# Antibody swaps at the surface of a LIM domain protein

The target is a LIM zinc-binding domain-containing protein from Rhabditida, possibly a single domain of it.

Target sequence: MPEMRLPSTSVYEEFINARNEIALDIGYVAANIPKRMECHKCSGILERDEMAVIAPKLGESTGWHPACFTCTTCEQLLVDLTYCVKDDQIYCERHYAELHKPRCAACDEVR

Starting antibody Fv: VH: EVQLQQSGAELVKPGASVKLSCKASGYTFNNYVIYWVKQRPGQGPEWIGEIRPETDYVKFNEKFKSKATLTVDKSSSTAYIQLSSLTSEDSAVYYCSSRPLEGEDPQGVDYWGQGTTLTVSS VL: DVVMTQTPKFLLVSAGDRVTITCKASQSIRDNLAWYQQKPGQSPKLLIYYASTRHTGVPDRFTGSGYGTDFTFTISAVQAEDLAVYFCQQRYFGPFTFGGGTKLEIK

Structure prediction before any mutation:
């Protein structure tokens, strides 16, 4: 027989979806950035006439080399340009969610 | 006039830690990135990492991530590098340098400290 | 990391000679290359950035060229005060890696 179910599953899912929708965004490739900028990951140069990934939630003056548009936690390339923002950093959906998951006493005691 | 004044030479034993300083003057401290370079005799320099004073945000060369800790004290306009678990491979001259975050030609502005010699010897 | 391969490692020349130093990047860095001069006992001094732009106050005898992976630094007529180690640095992808250096000595 099934075990105990979480009776507030739909409320929890609505909370997670609302949080993710607020934090979640899609970057874009700018073929011609309006001025030289620093890559937000590696501090390297992005010139006016080159391609850069822009994350609108971090502003139009902050960009990345395409190869540098990676999750801060796992460093995996965000190939679909989907990202979440926390503290001026970008994350994939998975690792953004892990930053905000509640912790319980039993979970903290598990090795 | 911009100056980066580094702390004096250090002679330390293996296994110890050391903290080197770089005091900036002549510019608004928060407007510049401070970065550190290691240079051993007869070898090319190595970029260690950099720190943004306003946010304390640090970017590292992965090679140095477990060796070095970068900090700043904004009230004294001083940047620090702490090197831990010292070995003879850490013997080198360490430079601080700064570049502006903004400006028309930031790659053409590059200020250097005089260097601090670290010797790790038993 | 972008590997910068600098040659030669050592040059012994006479005053007035033309000196050529090369750096090769392991991948394209466009024109994001700097050249430094480091005289004995001194910190590095920026000579050239963006591969070919001379830093303020740098004499005309120092020139740089290149794009992509192959870069050249030239001193058209070496003077005694040019005794130094010269090295390149790429600034396109962090970490900003340096060449191994070229020690220039004057007869």
């Amino acid at each position: 027989m099934p075990e105990m179910r979480l009776p507030s599953t739909s409320v929890y899912e609505e909370f997670i979806n609302a949080r993710n929708e607020i934090a979640l965004d899609i970057g874009y490739v700018a073929a011609n950035i309006p001025k030289r900028m620093e890559c937000h990951k590696c501090s390297g140069i992005l010139e006016r006439d080159e391609m850069a990934v822009i994350a609108p939630k971090l502003g139009e003056s902050t960009g990345w080399h395409p190869a540098c548009f990676t999750c801060t936690t796992c460093e995996q390339l965000l190939v679909d340009l989907t990202y979440c923002v926390k503290d001026d950093q970008i994350y994939c959906e998975r690792h953004y969610a892990e930053l905000h998951k509640p912790r319980c006493a039993a979970c903290d005691e598990v090795r | 006039e911009v100056q980066l004044q580094q702390s004096g030479a250090e002679l330390v034993k293996p296994g110890a830690s050391v903290k080197l300083s770089c005091k900036a003057s002549g510019y608004t401290f928060n407007n510049y990135v401070i970065y550190w370079v290691k240079q051993r005799p007869g070898q090319g320099p190595e970029w260690i990492g950099e720190i943004r004073p306003e946010t304390d945000y640090v970017k590292f060369n992965e090679k140095f991530k477990s060796k070095a800790t970068l900090t700043v004290d904004k009230s004294s306009s001083t940047a620090y590098i702490q090197l831990s678990s010292l070995t003879s491979e850490d013997s080198a001259v360490y430079y601080c340098s700064s570049r502006p975050l903004e400006g028309e030609d930031p790659q053409g502005v590059d200020y250097w400290g005089q260097g601090t010699t670290l010797t790790v010897s038993s | 990391d972008v590997v910068m391969t600098q040659t030669p490692k050592f040059l012994l020349v006479s005053a007035g000679d033309r000196v050529t130093i090369t750096c090769k990047a392991s991948q394209s860095i466009r024109d994001n290359l700097a050249w430094y001069q480091q005289k004995p006992g001194q910190s590095p001094k920026l000579l050239i950035y963006y591969a070919s732009t001379r830093h303020t106050g740098v004499p005309d005898r120092f020139t740089g060229s290149g794009y992509g992976t192959d870069f050249t630094f030239t001193i058209s007529a070496v003077q005694a005060e040019d005794l130094a180690v010269y090295f390149c640095q790429q600034r396109y992808f962090g970490p900003f890696t340096f060449g191994g250096g070229t020690k220039l000595e004057i007869k």

The site centers on the target's strand residues Glu38, Ser43, Gly44 and Ile45, with Arg36, Glu47, Glu50 and His65 in nearby loops. Numbering is sequential along each chain. Antibody residues are marked heavy-chain or light-chain, and unmarked residues are the target's. All structures and outcomes come from computational prediction, not measurement. Each candidate is compared with the parent, the best design so far.

## The light-chain loops and the Glu38 contact

The first candidate puts serine in place of light-chain Tyr50, histidine in place of light-chain Tyr92 and lysine in place of light-chain Gly94. The first tyrosine hydrogen-bonds to Arg36 and Glu47, the second lies against Ile45, Glu50 and His65, and the glycine grazes Cys42. Computed binding goes down sharply. No reliable pose emerges, and no single swap can be blamed.

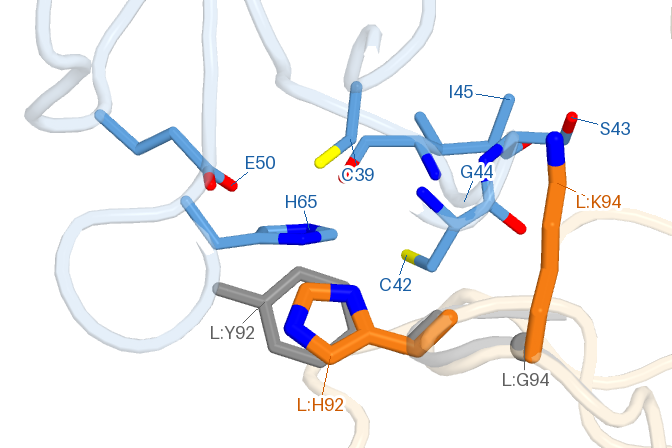
Light-chain His92 and Lys94 overlaid on the parent's pose near Cys42, Ile45, Glu50 and His65, with old side chains gray, new ones orange and target residues blue. These views use one predicted model apiece and draw its polar contacts as dashes; the text goes by what most predictions agree on, which may be fewer bonds.

Next come leucine in place of heavy-chain Arg52, proline in place of heavy-chain Arg99 and glutamate in place of light-chain Tyr92. Both arginines form salt bridges with Glu38, and the tyrosine hydrogen-bonds to Glu50. The candidate ranks far worse. Its pose is uncertain, but losing positive charge and adding negative charge probably suits this acidic site poorly.

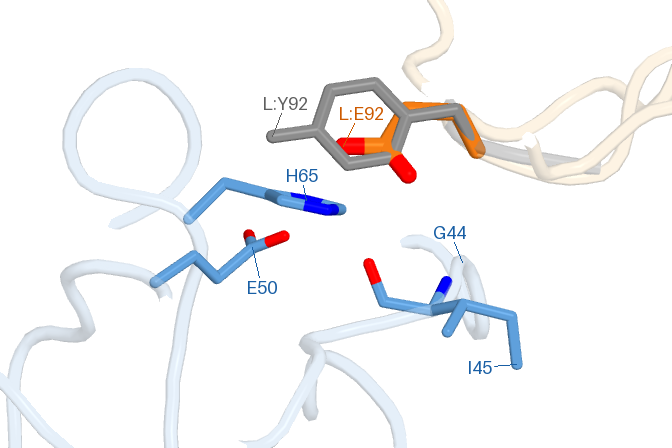
Light-chain Glu92 overlaid on the parent's pose near Ile45, Glu50 and His65.

Isoleucine goes in place of light-chain Phe93, which rests on His65. The swap is predicted to be tolerated, ranking about level, and is not kept. Isoleucine still meets His65, so a ring seems unnecessary. Neighboring residues lose contacts with Ile45, while heavy-chain Lys59 gains a salt bridge to Glu38.

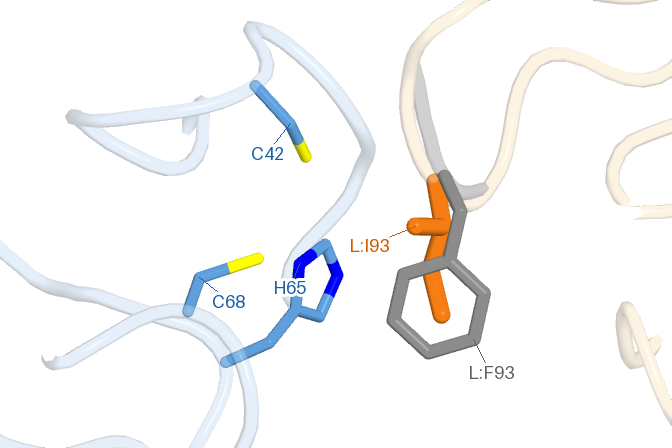
Light-chain Ile93 with Cys42, His65 and Cys68.

Asparagine in place of heavy-chain Asp105, which grazes Arg36, accompanies serine in place of light-chain Asn32, which leans on Ile45. Computed binding is essentially unchanged, and the parent stays. Both contacts fade, suggesting that neither contributes much.

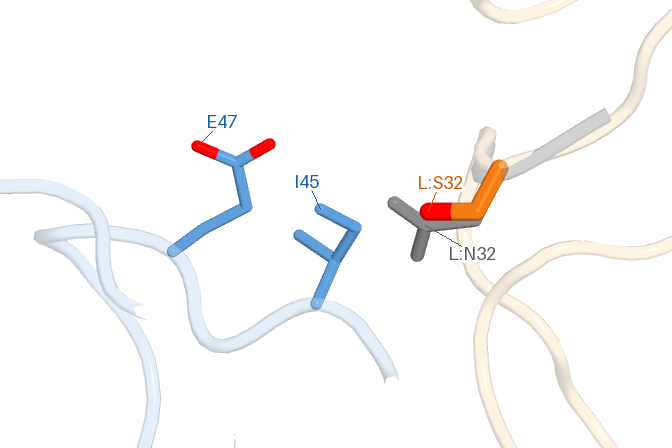
Light-chain Ser32 with Ile45 and Glu47.

## Around the target's Glu47 and Glu50

This candidate has arginine in place of light-chain Asp31, which sits near the like-charged Glu47, and phenylalanine in place of light-chain Tyr50, which hydrogen-bonds to Arg36 and Glu47. It ranks better and becomes the parent. Both new side chains only brush the target, but Glu47 gains a salt bridge from light-chain Arg30 and a hydrogen bond from light-chain Asn32. Relief of charge repulsion is a plausible reason.

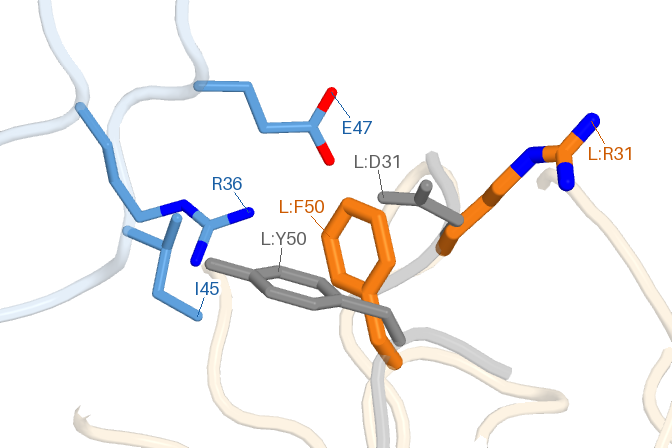
Light-chain Phe50 and Arg31 with Arg36, Ile45 and Glu47.

Methionine goes in place of heavy-chain Gln107, phenylalanine in place of light-chain Tyr92 and glutamine in place of light-chain Phe93. Together, the old residues cover Ile45, Glu50 and His65. The combination is predicted to be severely damaging. Methionine keeps the Ile45 contact, but phenylalanine misses Glu50, glutamine only skims the His65 area, and light-chain Arg30 loses its bridge to Glu47. Any of these losses could contribute.

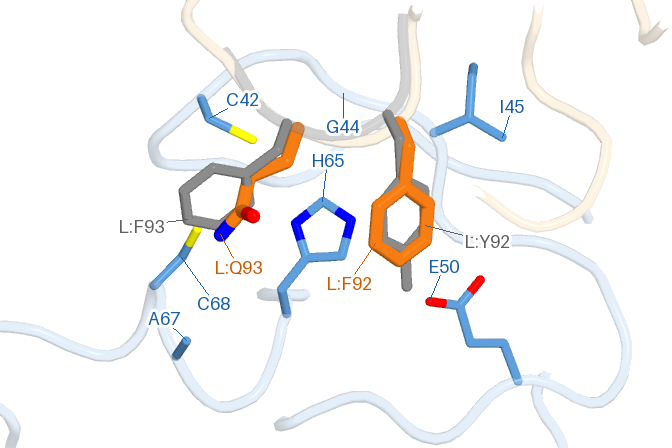
Light-chain Phe92 and Gln93 with Ile45, Glu50 and His65.

Lysine in place of heavy-chain Asn31, which has no lasting target contact, comes with tyrosine in place of light-chain Phe50, which grazes Arg36. The pair ranks lower. Lysine stays unengaged and tyrosine hydrogen-bonds to Arg36, but Glu47 loses its bonds to light-chain Arg30 and Asn32, which may explain the drop.

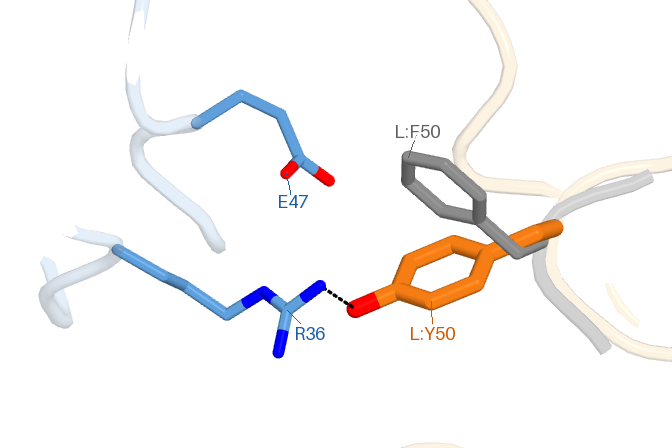
Light-chain Tyr50 with Arg36 and Glu47.

Tyrosine in place of light-chain Phe50 appears again, now with glutamate in place of heavy-chain Asp110 and arginine in place of light-chain Tyr92. The aspartate has no stable target contact, while the outgoing tyrosine touches Ile45, Glu50 and His65. Computed binding goes up, and all three swaps are carried forward. The glutamate remains unengaged, and light-chain Tyr50 meets Arg36 and Ile45. The arginine forms a salt bridge with Glu50, and its backbone bonds to Ile45 and His65. That charge pair is a likely contributor, though it is not isolated.

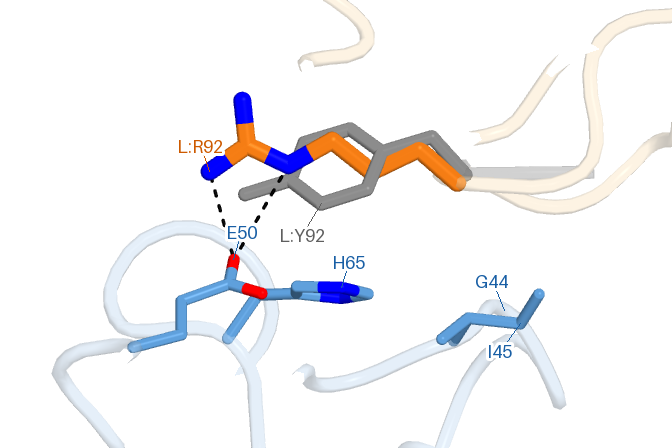
Light-chain Arg92 with Ile45, Glu50 and His65.

## Along Ile45 and its neighboring loops

Lysine goes in place of heavy-chain Arg99, which has no persistent contact in this parent, and leucine in place of light-chain Phe93, which sits on His65. The candidate ranks far lower. Lysine pairs with Glu38 and leucine still touches His65, so the contacts do not explain the loss.

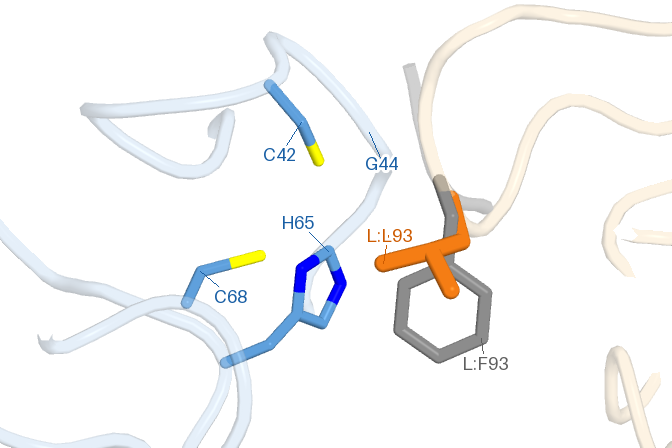
Light-chain Leu93 with Cys42, His65 and Cys68.

Histidine in place of light-chain Asn32 changes a residue that touches Ile45 and hydrogen-bonds to Glu47. Computed binding goes down steeply. The ring touches both but lacks the hydrogen bond, and light-chain Arg30 and Arg31 stop packing against Glu47. Despite contacts gained elsewhere, its bulk may unsettle the loop.

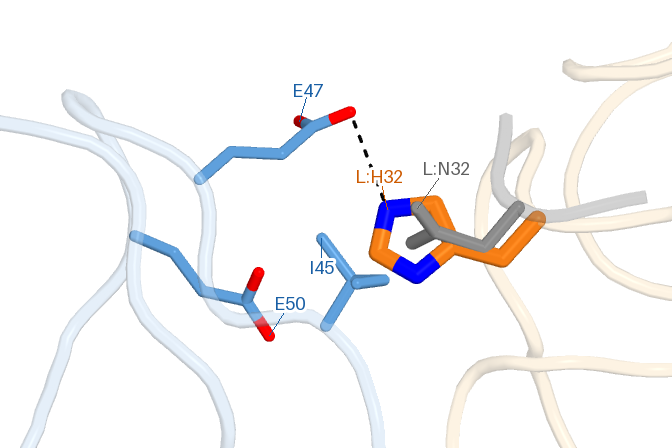
Light-chain His32 with Ile45, Glu47 and Glu50.

Lysine in place of light-chain Arg31, which bridges to Glu47 near Arg36, is paired with tyrosine in place of light-chain Phe93, on His65. This candidate ranks worse. Tyrosine preserves the packing, but lysine makes no lasting contact, so a looser hold on Glu47 may be responsible.

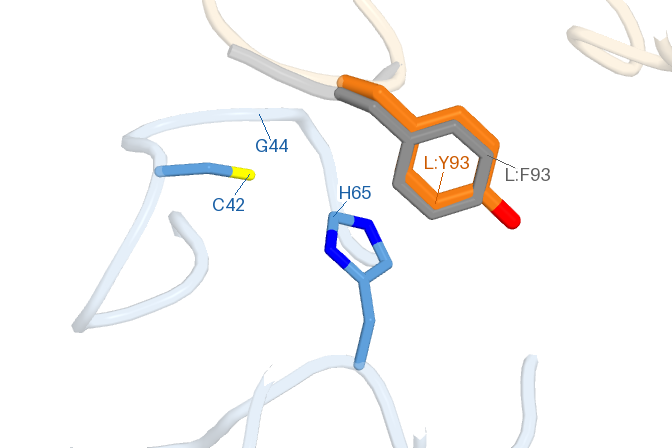
Light-chain Tyr93 with Cys42, Gly44 and His65.

Phenylalanine goes in place of light-chain Asn32, against Ile45 and Glu47. The swap is predicted to be highly damaging. Like histidine, the ring touches both residues while light-chain Arg31 loses its packing against Glu47, again suggesting crowding.

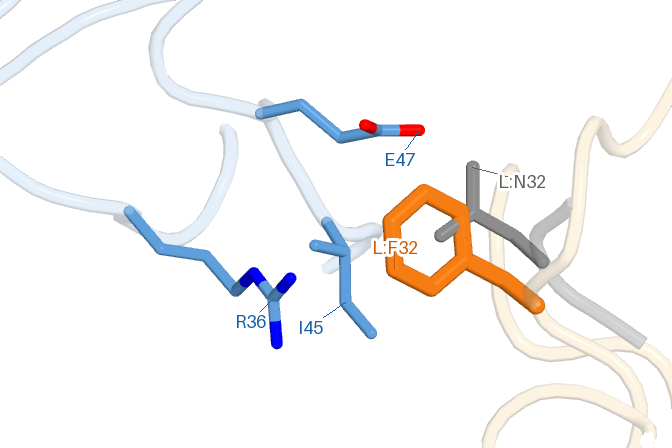
Light-chain Phe32 with Arg36, Ile45 and Glu47.

Another candidate combines histidine in place of light-chain Arg31, a partner of Glu47, with phenylalanine in place of light-chain Gly94, which brushes Cys42 and Gly44. It ranks far worse. With no dependable pose, lost charge pairing and added bulk remain only possible causes.

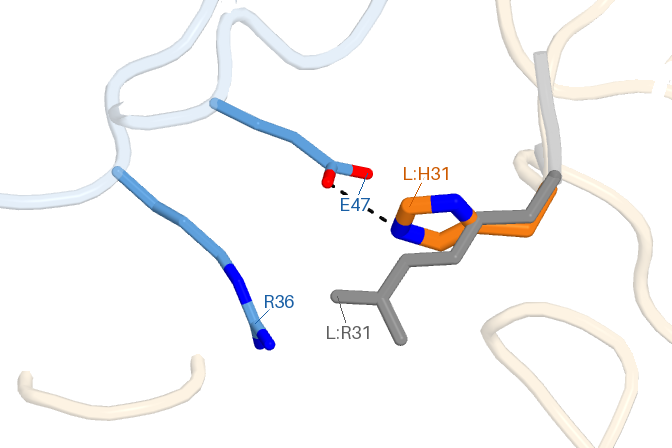
Light-chain His31 with Arg36 and Glu47.

Leucine goes in place of light-chain Arg91, which lies against Ile45 and shares a backbone hydrogen bond with it. Computed binding goes down. Both contacts survive, but light-chain Arg30 and Arg31 lose packing against Glu47, as does heavy-chain Tyr57 against Gln89. The cost appears indirect.

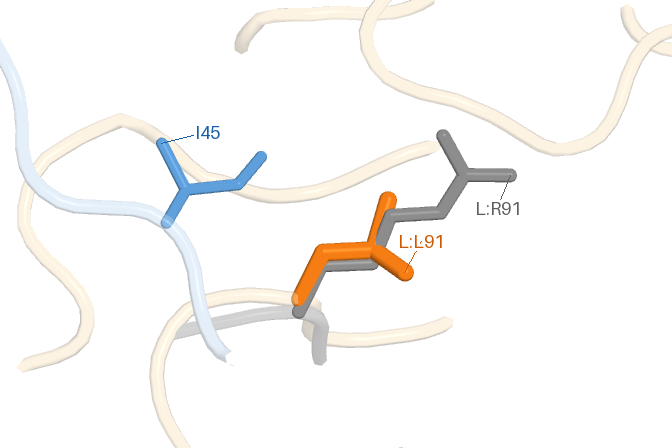
Light-chain Leu91 with Ile45.

Threonine in place of heavy-chain Arg99 comes with glycine in place of light-chain Arg31 and serine in place of light-chain Gly94. The first arginine is unengaged, the second pairs with Glu47, and the old glycine skims Cys42 and Gly44. The set ranks far lower. Serine settles against Cys42, but the new glycine offers Glu47 only a backbone bond. Hydrogen bonds from light-chain Tyr50 to Arg36 and from light-chain Arg92 to Ile45 also vanish, and these losses probably outweigh the gains.

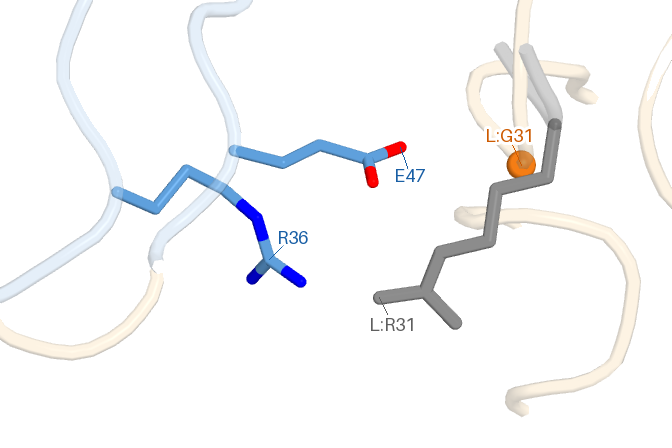
Light-chain Gly31 with Arg36 and Glu47.

Glycine goes in place of light-chain Asn32, which touches Ile45 and hydrogen-bonds to Glu47. The candidate ranks higher and becomes the parent. Glycine hardly reaches either residue, but the backbone of light-chain Arg31 now hydrogen-bonds to Glu47. Extra room or flexibility may let the loop settle, which fits the tolerated serine and the damaging rings.

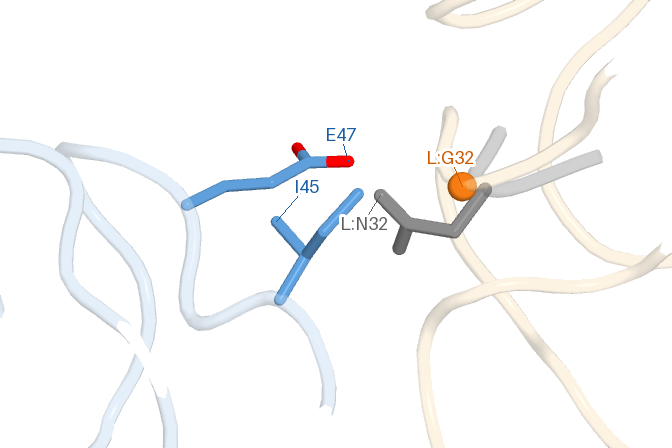
Light-chain Gly32 with Ile45 and Glu47.

Aspartate in place of light-chain Arg31, which contacts Glu47, joins tyrosine in place of light-chain Arg92, which bridges to Glu50. Computed binding goes down sharply. Aspartate pairs with Arg36 but faces the like-charged Glu47, and tyrosine trades the salt bridge for packing and a hydrogen bond. Light-chain Arg30 loses its bridge to Glu47, and light-chain Tyr50 its bond to Arg36. Charge matching seems to matter more here than extra packing.

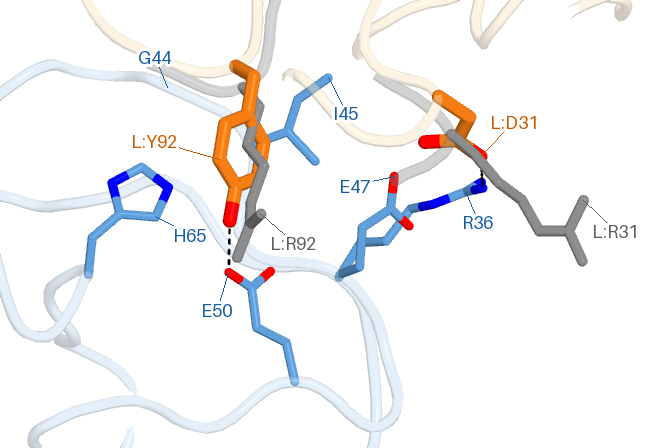
Light-chain Tyr92 and Asp31 with Arg36, Glu47, Glu50 and His65.

## The whole interface

The best design carries glutamate in place of heavy-chain Asp110, arginine in place of both light-chain Asp31 and light-chain Tyr92, and glycine in place of light-chain Asn32. It ranks far better than the start, and its interface is predicted with confidence.

Final sequence: VH: EVQLQQSGAELVKPGASVKLSCKASGYTFNNYVIYWVKQRPGQGPEWIGEIRPETDYVKFNEKFKSKATLTVDKSSSTAYIQLSSLTSEDSAVYYCSSRPLEGEDPQGVEYWGQGTTLTVSS VL: DVVMTQTPKFLLVSAGDRVTITCKASQSIRRGLAWYQQKPGQSPKLLIYYASTRHTGVPDRFTGSGYGTDFTFTISAVQAEDLAVYFCQQRRFGPFTFGGGTKLEIK

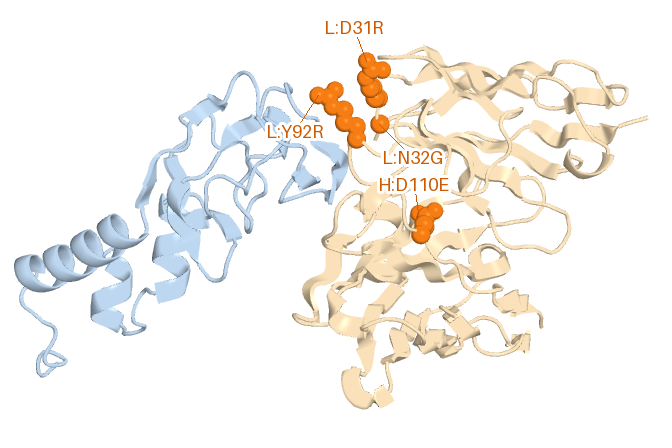
The final complex, with the target pale blue, the antibody pale orange and side chains that differ from the start as orange spheres.

The predictions favor positive charge facing the target's glutamates: light-chain Arg30, Arg31 and Arg92 around Glu47 and Glu50, and heavy-chain Arg52 and Arg99 at Glu38. Ile45 is held by backbone bonds from light-chain Arg91 and Arg92, and at light-chain position 91 arginine is preferred to leucine. Light-chain position 93 appears to suit a hydrophobic side chain against His65, with phenylalanine and isoleucine ranking alike, while light-chain position 32 does best as glycine.

The modelled interface also relies on light-chain Tyr50 at Arg36, light-chain Phe96 over Ser43 and Gly44, heavy-chain Tyr57 at Gln89, and hydrogen bonds from heavy-chain Glu50 and Lys59 to Ser43. The predictions disfavor rings at light-chain position 32. On the weaker evidence of combined swaps, they also disfavor acids at light-chain positions 31 and 92, bulk at light-chain position 94, and replacing the arginines that face Glu38.